# Side-chain substitutions in a minibinder against a bis(5'-nucleosyl)-tetraphosphatase

The target was the asymmetrical bis(5'-nucleosyl)-tetraphosphatase from Eubacteriales.

Target sequence: MKHEKSCGAICYTREEGAPRVLVICHRYGGHWAFPKGHVEAGESEEETAMREVREETGAQVRVRPGYREVTTYSPAKGVTKDVVFFVAEITGGTLRAQPEEVRAVCLLPLEEAQRRLTYAADKELLEKAKNMILDEKNG

Starting minibinder: RRIVRVEQEGDIIRVYFDDGSVKELDISPEGRIDALFRLGYLLRDNEEARQYSQEFREFNASKNGEYSDEVDRKSEETLEKLIEIARRLAQ

Predicted starting complex, target first:
Amino acid sequence: MKHEKSCGAICYTREEGAPRVLVICHRYGGHWAFPKGHVEAGESEEETAMREVREETGAQVRVRPGYREVTTYSPAKGVTKDVVFFVAEITGGTLRAQPEEVRAVCLLPLEEAQRRLTYAADKELLEKAKNMILDEKNG
Amino acid sequence: RRIVRVEQEGDIIRVYFDDGSVKELDISPEGRIDALFRLGYLLRDNEEARQYSQEFREFNASKNGEYSDEVDRKSEETLEKLIEIARRLAQ
């Protein structure tokens, strides 16, 4: 049994008013998900998430405290994978798809992102994050 | 570019193109789903291959991407069909 660990983030921005959520389409599998990737030696979970977001999408982000969710699943025979997700505000960068792994990068309204995500686990992650993303508007 | 030959050596499938490029796919149980998606992409202009690939995507999404014996069997069946299509296109 092989064990893998990745970190990623539910990234959002309010630059155009109502919040928009960053989602990617995987190049070959064609599924929509949040950016994530494997932990490298010496990295914290938050550092991994921010690096992978930048690498896959070009976005620079700041992780917000108060959201850390772990999903565990088997992506292939003999593999167990844990993925730690944070919520992060987009603070800069230029959006672009990483050409080897990502087909598209989109900023979508919350409801469209909810519908676009392929897997139920990712939809649930966004549902849990909604109040945090929406409430920043009042903070 | 066009597929001109498909060869298998153990758990590696090699797809050869008329421009001389080669794509290697790991079809071991650990790599089979990734190989399936990559081969589906290579065959995306073929309607039958698109139908098998889409069928598997919908099936896999209904299982939330979670690997199981059922997913294993479906992935193997789908990959075999895609390889068969690739071999026919090479002839």

Nothing was measured in a laboratory: every structure and every effect described here was a computed prediction.

## 1. Mutant N60H

N60H, in the binder's second helix, was predicted to be advantageous relative to the starting design, which served as the initial reference. Asn60 had only grazed Tyr119, in a target loop, whereas His60 formed a hydrogen bond to it. The imidazole ring probably placed a polar atom where the smaller amide could not. Elsewhere, binder Tyr41 gained a hydrogen bond to target Arg27. This mutant became the reference.

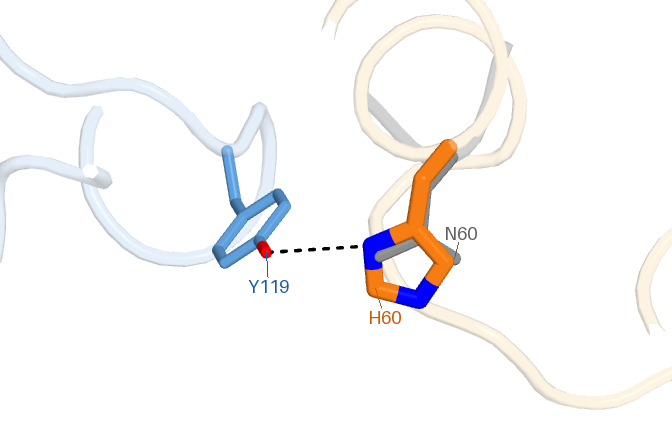
N60H beside target Tyr119, with the old side chain in gray, the new one in orange and the target residue in blue. In every panel, a dashed line is a polar contact in that particular model; only those that persist from model to model count as bonds in the text.

## 2. Mutant E66L

E66L, in the loop after the second helix, scored far below the reference and was discarded. Glu66 had rested against target Tyr73 and Ser74 and made a hydrogen bond to the Ser74 backbone. Leucine, whose side chain cannot form such a bond, kept only marginal contact with either residue. Binder Glu30 gained a contact with target Val79, but this apparently did not make up for the lost bond and packing.

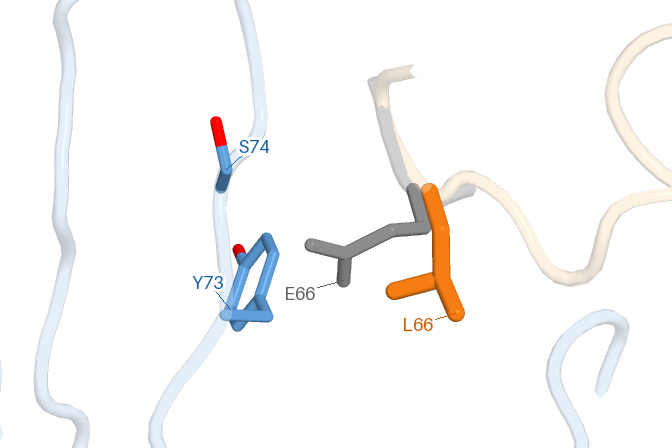
E66L with target Tyr73 and Ser74.

## 3. Mutant R57L

R57L, in the second helix, gave a far better predicted binder. Arg57 had made a hydrogen bond to the backbone of target Gly29, while Leu57 merely brushed target Gly29, Gly30, His31, Thr118 and Tyr119. The gains appeared one helical turn away, where binder His60 and Ala61 both settled against target Tyr119. Leucine may have let the helix seat in a way that the long, charged arginine had prevented, a fit worth more than the hydrogen bond given up. The reference now carried N60H and R57L.

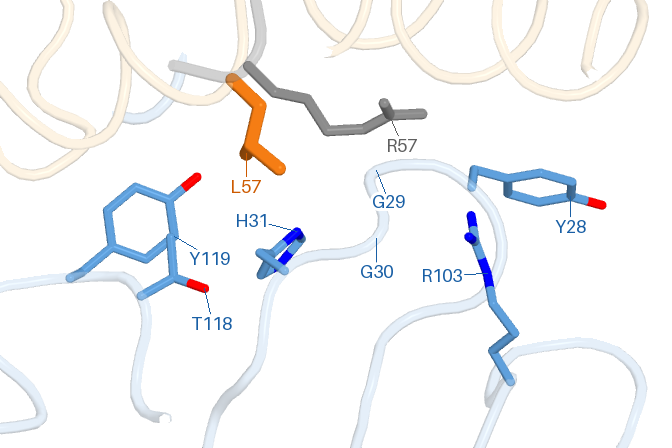
R57L among target Tyr28, Gly29, Gly30, His31, Arg103, Thr118 and Tyr119.

## 4. Mutant A61L

A61L, also in the second helix, was expected to hurt severely. The methyl group of Ala61 had lain against target Tyr119. With leucine in its place, the binder could not be positioned reliably on the target, so no new contacts could be read. A plausible inference is that the space beside the tyrosine was too tight for a larger group, even a hydrophobic one. Alanine was retained.

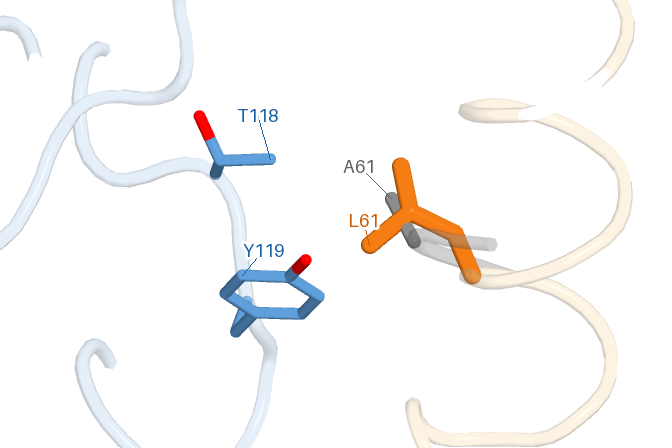
A61L next to target Thr118 and Tyr119.

## 5. Mutant G65M

The loop substitution G65M was predicted to be highly damaging and was not kept. Gly65 had sat at the fringe of target Tyr73, Ser74, Pro75 and Tyr119, and methionine made fuller contact with both tyrosines. However, binder His60 lost its hydrogen bond and its packing with Tyr119, and binder Tyr41 lost its bond to target Arg27. The added side chain seems to have won its contacts by displacing more useful ones.

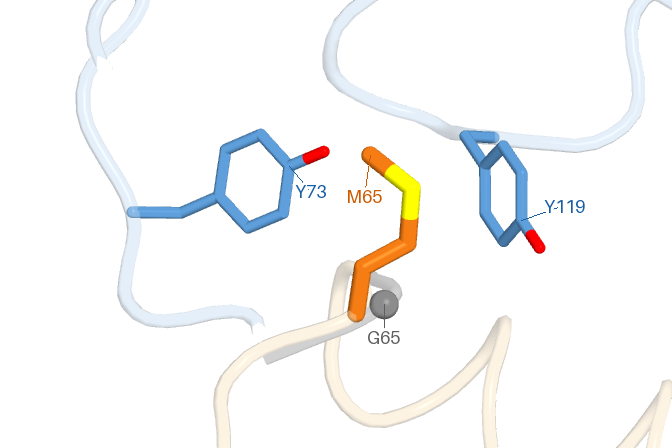
G65M with target Tyr73 and Tyr119.

## 6. Mutant R38L

In the first helix, R38L was predicted to be tolerated, scoring about level with the reference. Arginine and leucine both leaned on Tyr28, in a target loop. This suggests that the contact depended on the hydrocarbon portion of the side chain and had little need of a positive charge. With no gain evident, the reference kept Arg38.

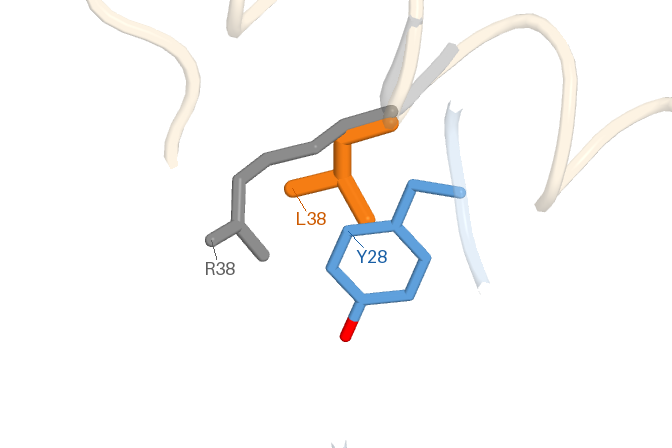
R38L beside target Tyr28.

## 7. Mutant A61R

A61R, in the second helix, made a much poorer predicted binder. Arginine reached target Thr118 as well as the Tyr119 that alanine had touched, but its neighbours in the binder paid for this. His60 no longer packed against Tyr119, and Asn64 lost its hydrogen bonds to the backbone of target Ala120 and Ala121. As with leucine, excess bulk was the likely cause, and Ala61 stayed.

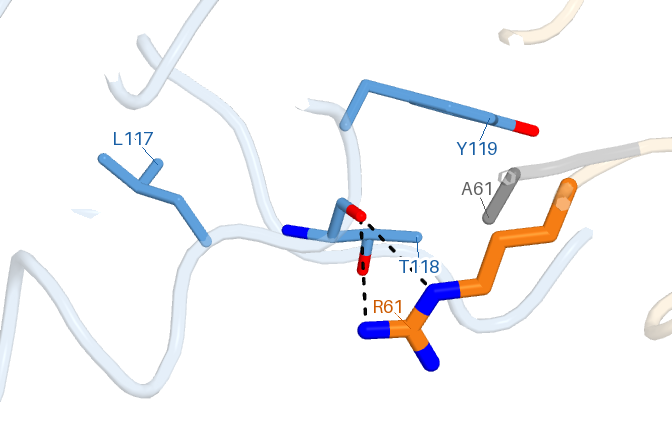
A61R with target Leu117, Thr118 and Tyr119.

## 8. Mutant N64I

The mutant with N64I, just past the second helix, scored far below the reference. Asn64 had nestled against Ala120 and Ala121, in a target helix, and hydrogen-bonded to the backbone of both. Isoleucine made only glancing contact with target Tyr119 and Ala120. Exposed backbone calls for a polar partner even when the residues are alanines, which probably explains the preference for the amide. The substitution was dropped.

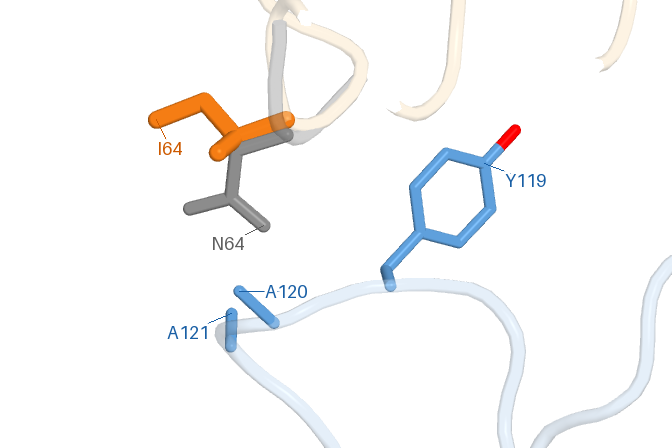
N64I near target Tyr119, Ala120 and Ala121.

## 9. Mutant Y67T

Y67T, further along the same binder loop, was expected to hurt greatly and was not adopted. Tyr67 had shared a backbone-to-backbone hydrogen bond with target Ser74 and lain across Ser74, Ala76 and Lys77 of that target loop. Threonine kept this bond and added others to the backbone of Ser74, Pro75 and Ala76, though it no longer packed against Lys77. Binder Glu30 also gained a salt bridge with target Lys2 and a contact with target Val79. The extra polar bonds apparently could not replace the broad surface of an aromatic ring.

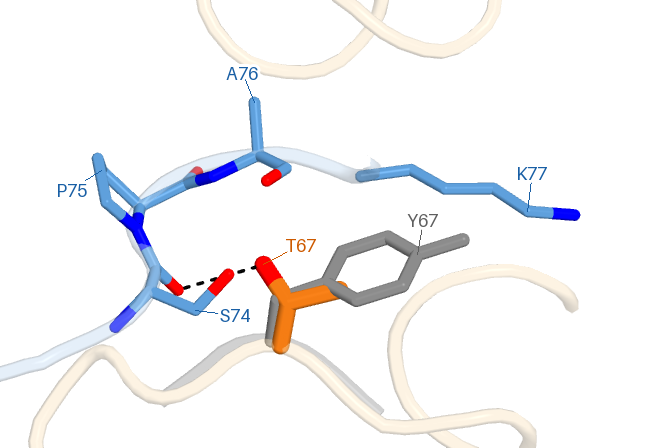
Y67T alongside target Ser74, Pro75, Ala76 and Lys77.

## 10. Mutant L57I

L57I exchanged a leucine in the second helix for its isomer and was predicted to be strongly damaging. Of the light contacts that leucine had made with target Gly29, Gly30, His31, Thr118 and Tyr119, isoleucine preserved only the one with Gly29. Such faint contacts hardly explain so large an effect. Isoleucine branches closer to the backbone and may have fitted less well, implying that the benefit of R57L involved shape as well as the removal of arginine. Leu57 remained.

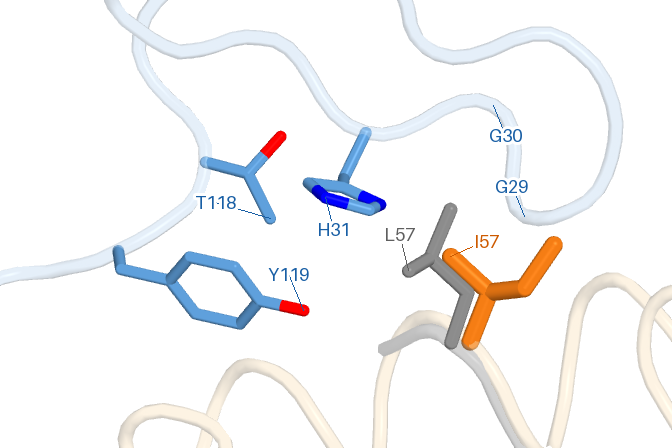
L57I among target Gly29, Gly30, His31, Thr118 and Tyr119.

## 11. Mutant Y41D

Y41D, in the first helix, was expected to help. Tyr41 had hydrogen-bonded to target Arg27 and rested on both Arg27 and Tyr28. Aspartate stayed in contact with Tyr28 and formed a salt bridge with Arg27, and this pairing of opposite charges was the probable source of the gain. Binder Leu57 also came to lie against target His31. The mutant scored above the reference even though binder Arg44 now sat near the similarly charged Arg27. Y41D joined N60H and R57L in the new reference.

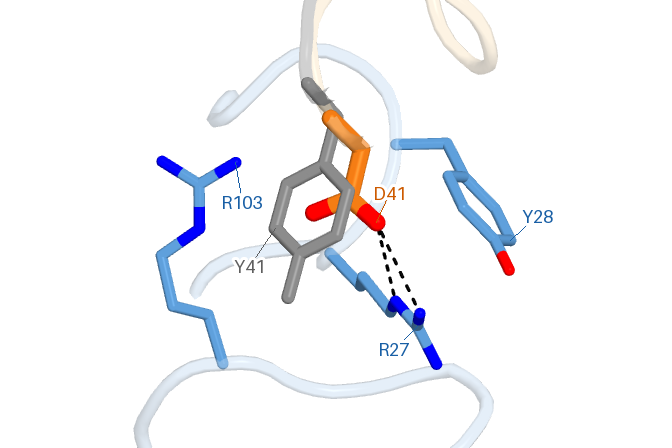
Y41D with target Arg27, Tyr28 and Arg103.

## 12. Mutant Y67K

With the loop substitution Y67K, the design was a far poorer predicted binder, and the reference stood. Whereas Tyr67 had covered target Ser74, Ala76 and Lys77, the lysine mutant yielded no dependable model of the complex. Loss of the ring could have been responsible, perhaps aggravated by a positive charge near Lys77, but there were no contacts to test this against.

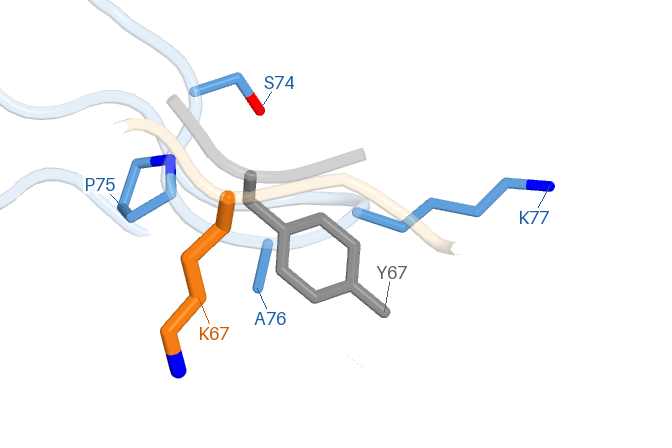
Y67K with target Ser74, Pro75, Ala76 and Lys77.

## 13. Mutant Y67E

Y67E put a negative charge at the same position and scored far below the reference. Glutamate retained the main-chain hydrogen bond to target Ser74 and still touched Ser74, Ala76 and Lys77. Packing was lost elsewhere: binder Glu30, His60 and Glu66 loosened from target Lys77, Tyr119 and Ser74, respectively. Reaching the same partners was therefore not enough, and the tyrosine may also have supported the surrounding interface. It was left in place.

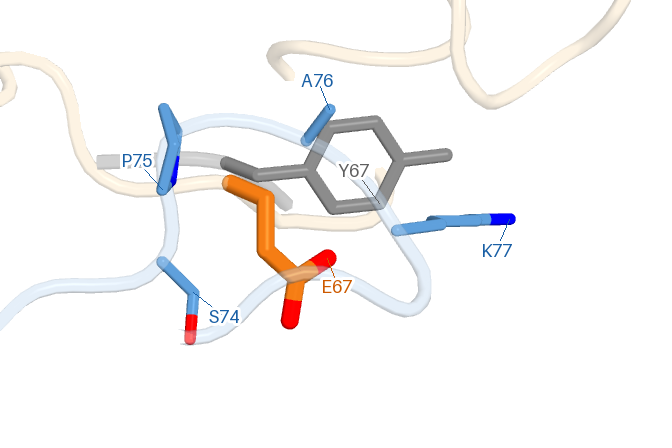
Y67E beside target Ser74, Pro75, Ala76 and Lys77.

## 14. Mutant Y67N

Y67N introduced a small neutral amide into the loop and was predicted to be very damaging. The main-chain bond to target Ser74 survived, but asparagine packed only against Ala76, and binder Glu30 lost its packing with target Lys77. Neutral, positive and negative replacements had all fared badly, pointing to the size and shape of tyrosine as the features that mattered. The reference was unchanged.

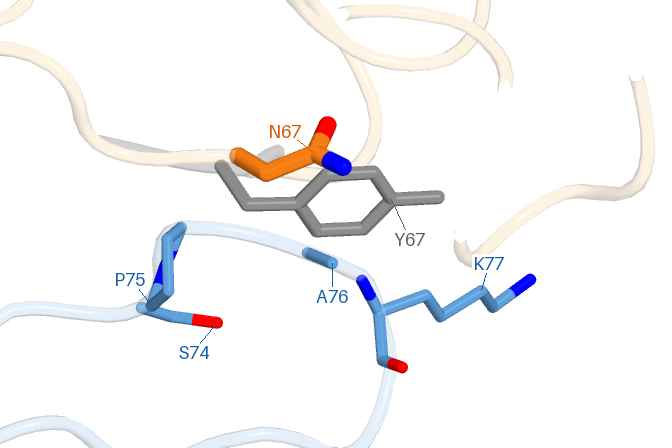
Y67N near target Ser74, Pro75, Ala76 and Lys77.

## 15. Mutant F37M

F37M, in the first helix, was expected to make little difference. Phenylalanine had lain against target Tyr28 and Gly29, and methionine did the same. A flexible nonpolar chain of similar size seemed able to stand in for the ring on this patch. Since the substitution offered no clear advantage, Phe37 was kept.

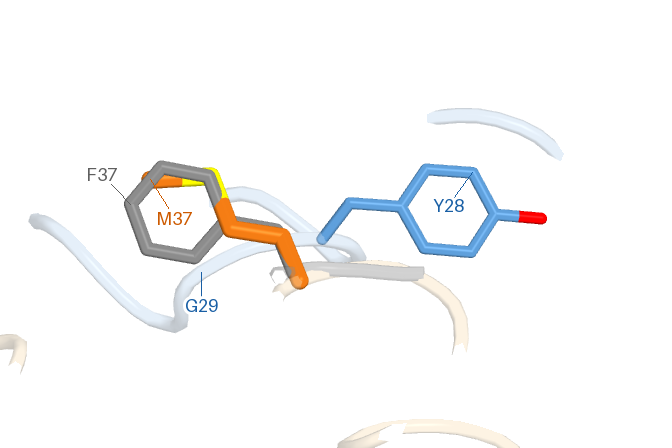
F37M with target Tyr28 and Gly29.

## 16. Mutant A61D

A61D, in the second helix, scored far below the reference and was set aside. Ala61 had fitted against target Tyr119, but no trustworthy placement emerged for the aspartate mutant. Burying a carboxylate against the ring would probably be costly. Because leucine and arginine had also been predicted to be damaging, the simplest shared explanation was a lack of room for much more than a methyl group.

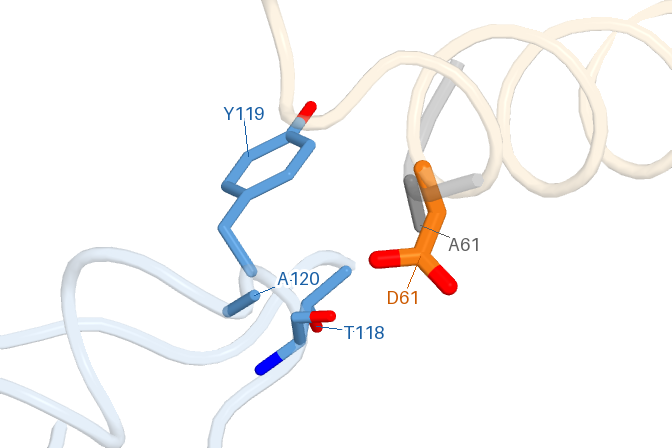
A61D next to target Thr118, Tyr119 and Ala120.

## The resulting design

The best design overall carried Y41D, R57L and N60H. It was a far better predicted binder than the starting design, and its interface was modelled with confidence.

Final sequence: RRIVRVEQEGDIIRVYFDDGSVKELDISPEGRIDALFRLGDLLRDNEEARQYSQEFLEFHASKNGEYSDEVDRKSEETLEKLIEIARRLAQ

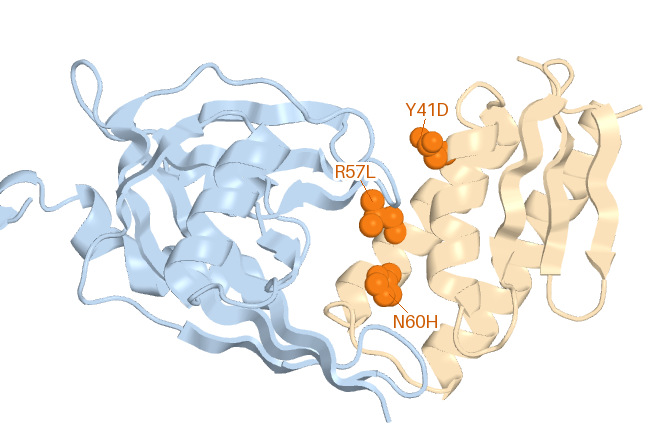
The whole final complex, with the target in pale blue, the binder in pale orange and the side chains changed by Y41D, R57L and N60H as orange spheres.

## What the predictions favored for this target

Around target Tyr119, the predictions favored a closely seated second helix. Binder His60 supplied a ring that could both hydrogen-bond and pack, Ala61 a very small side chain, and Leu57 a nonpolar shape beside target His31 that neither arginine nor isoleucine matched.

In the following binder loop, they favored polar side chains able to bond to target backbone: Asn64 for Ala120 and Ala121, and Glu66 for Ser74. Glycine was preferred to methionine at binder position 65. Position 67 did best with tyrosine spread over target Ser74, Ala76 and Lys77, although no other aromatic residue was tried.

In the first helix, the preference was for an acidic residue at binder position 41, opposite target Arg27. The patch around target Tyr28 was more permissive, accepting phenylalanine or methionine at binder position 37 and arginine or leucine at 38.

The predictions argued against adding bulk at binder positions 61 and 65, putting hydrocarbon side chains at 64 and 66, and trading Tyr67 for a small polar or charged residue. They also gave no reward for a new contact that came at the expense of those already formed around target Tyr119.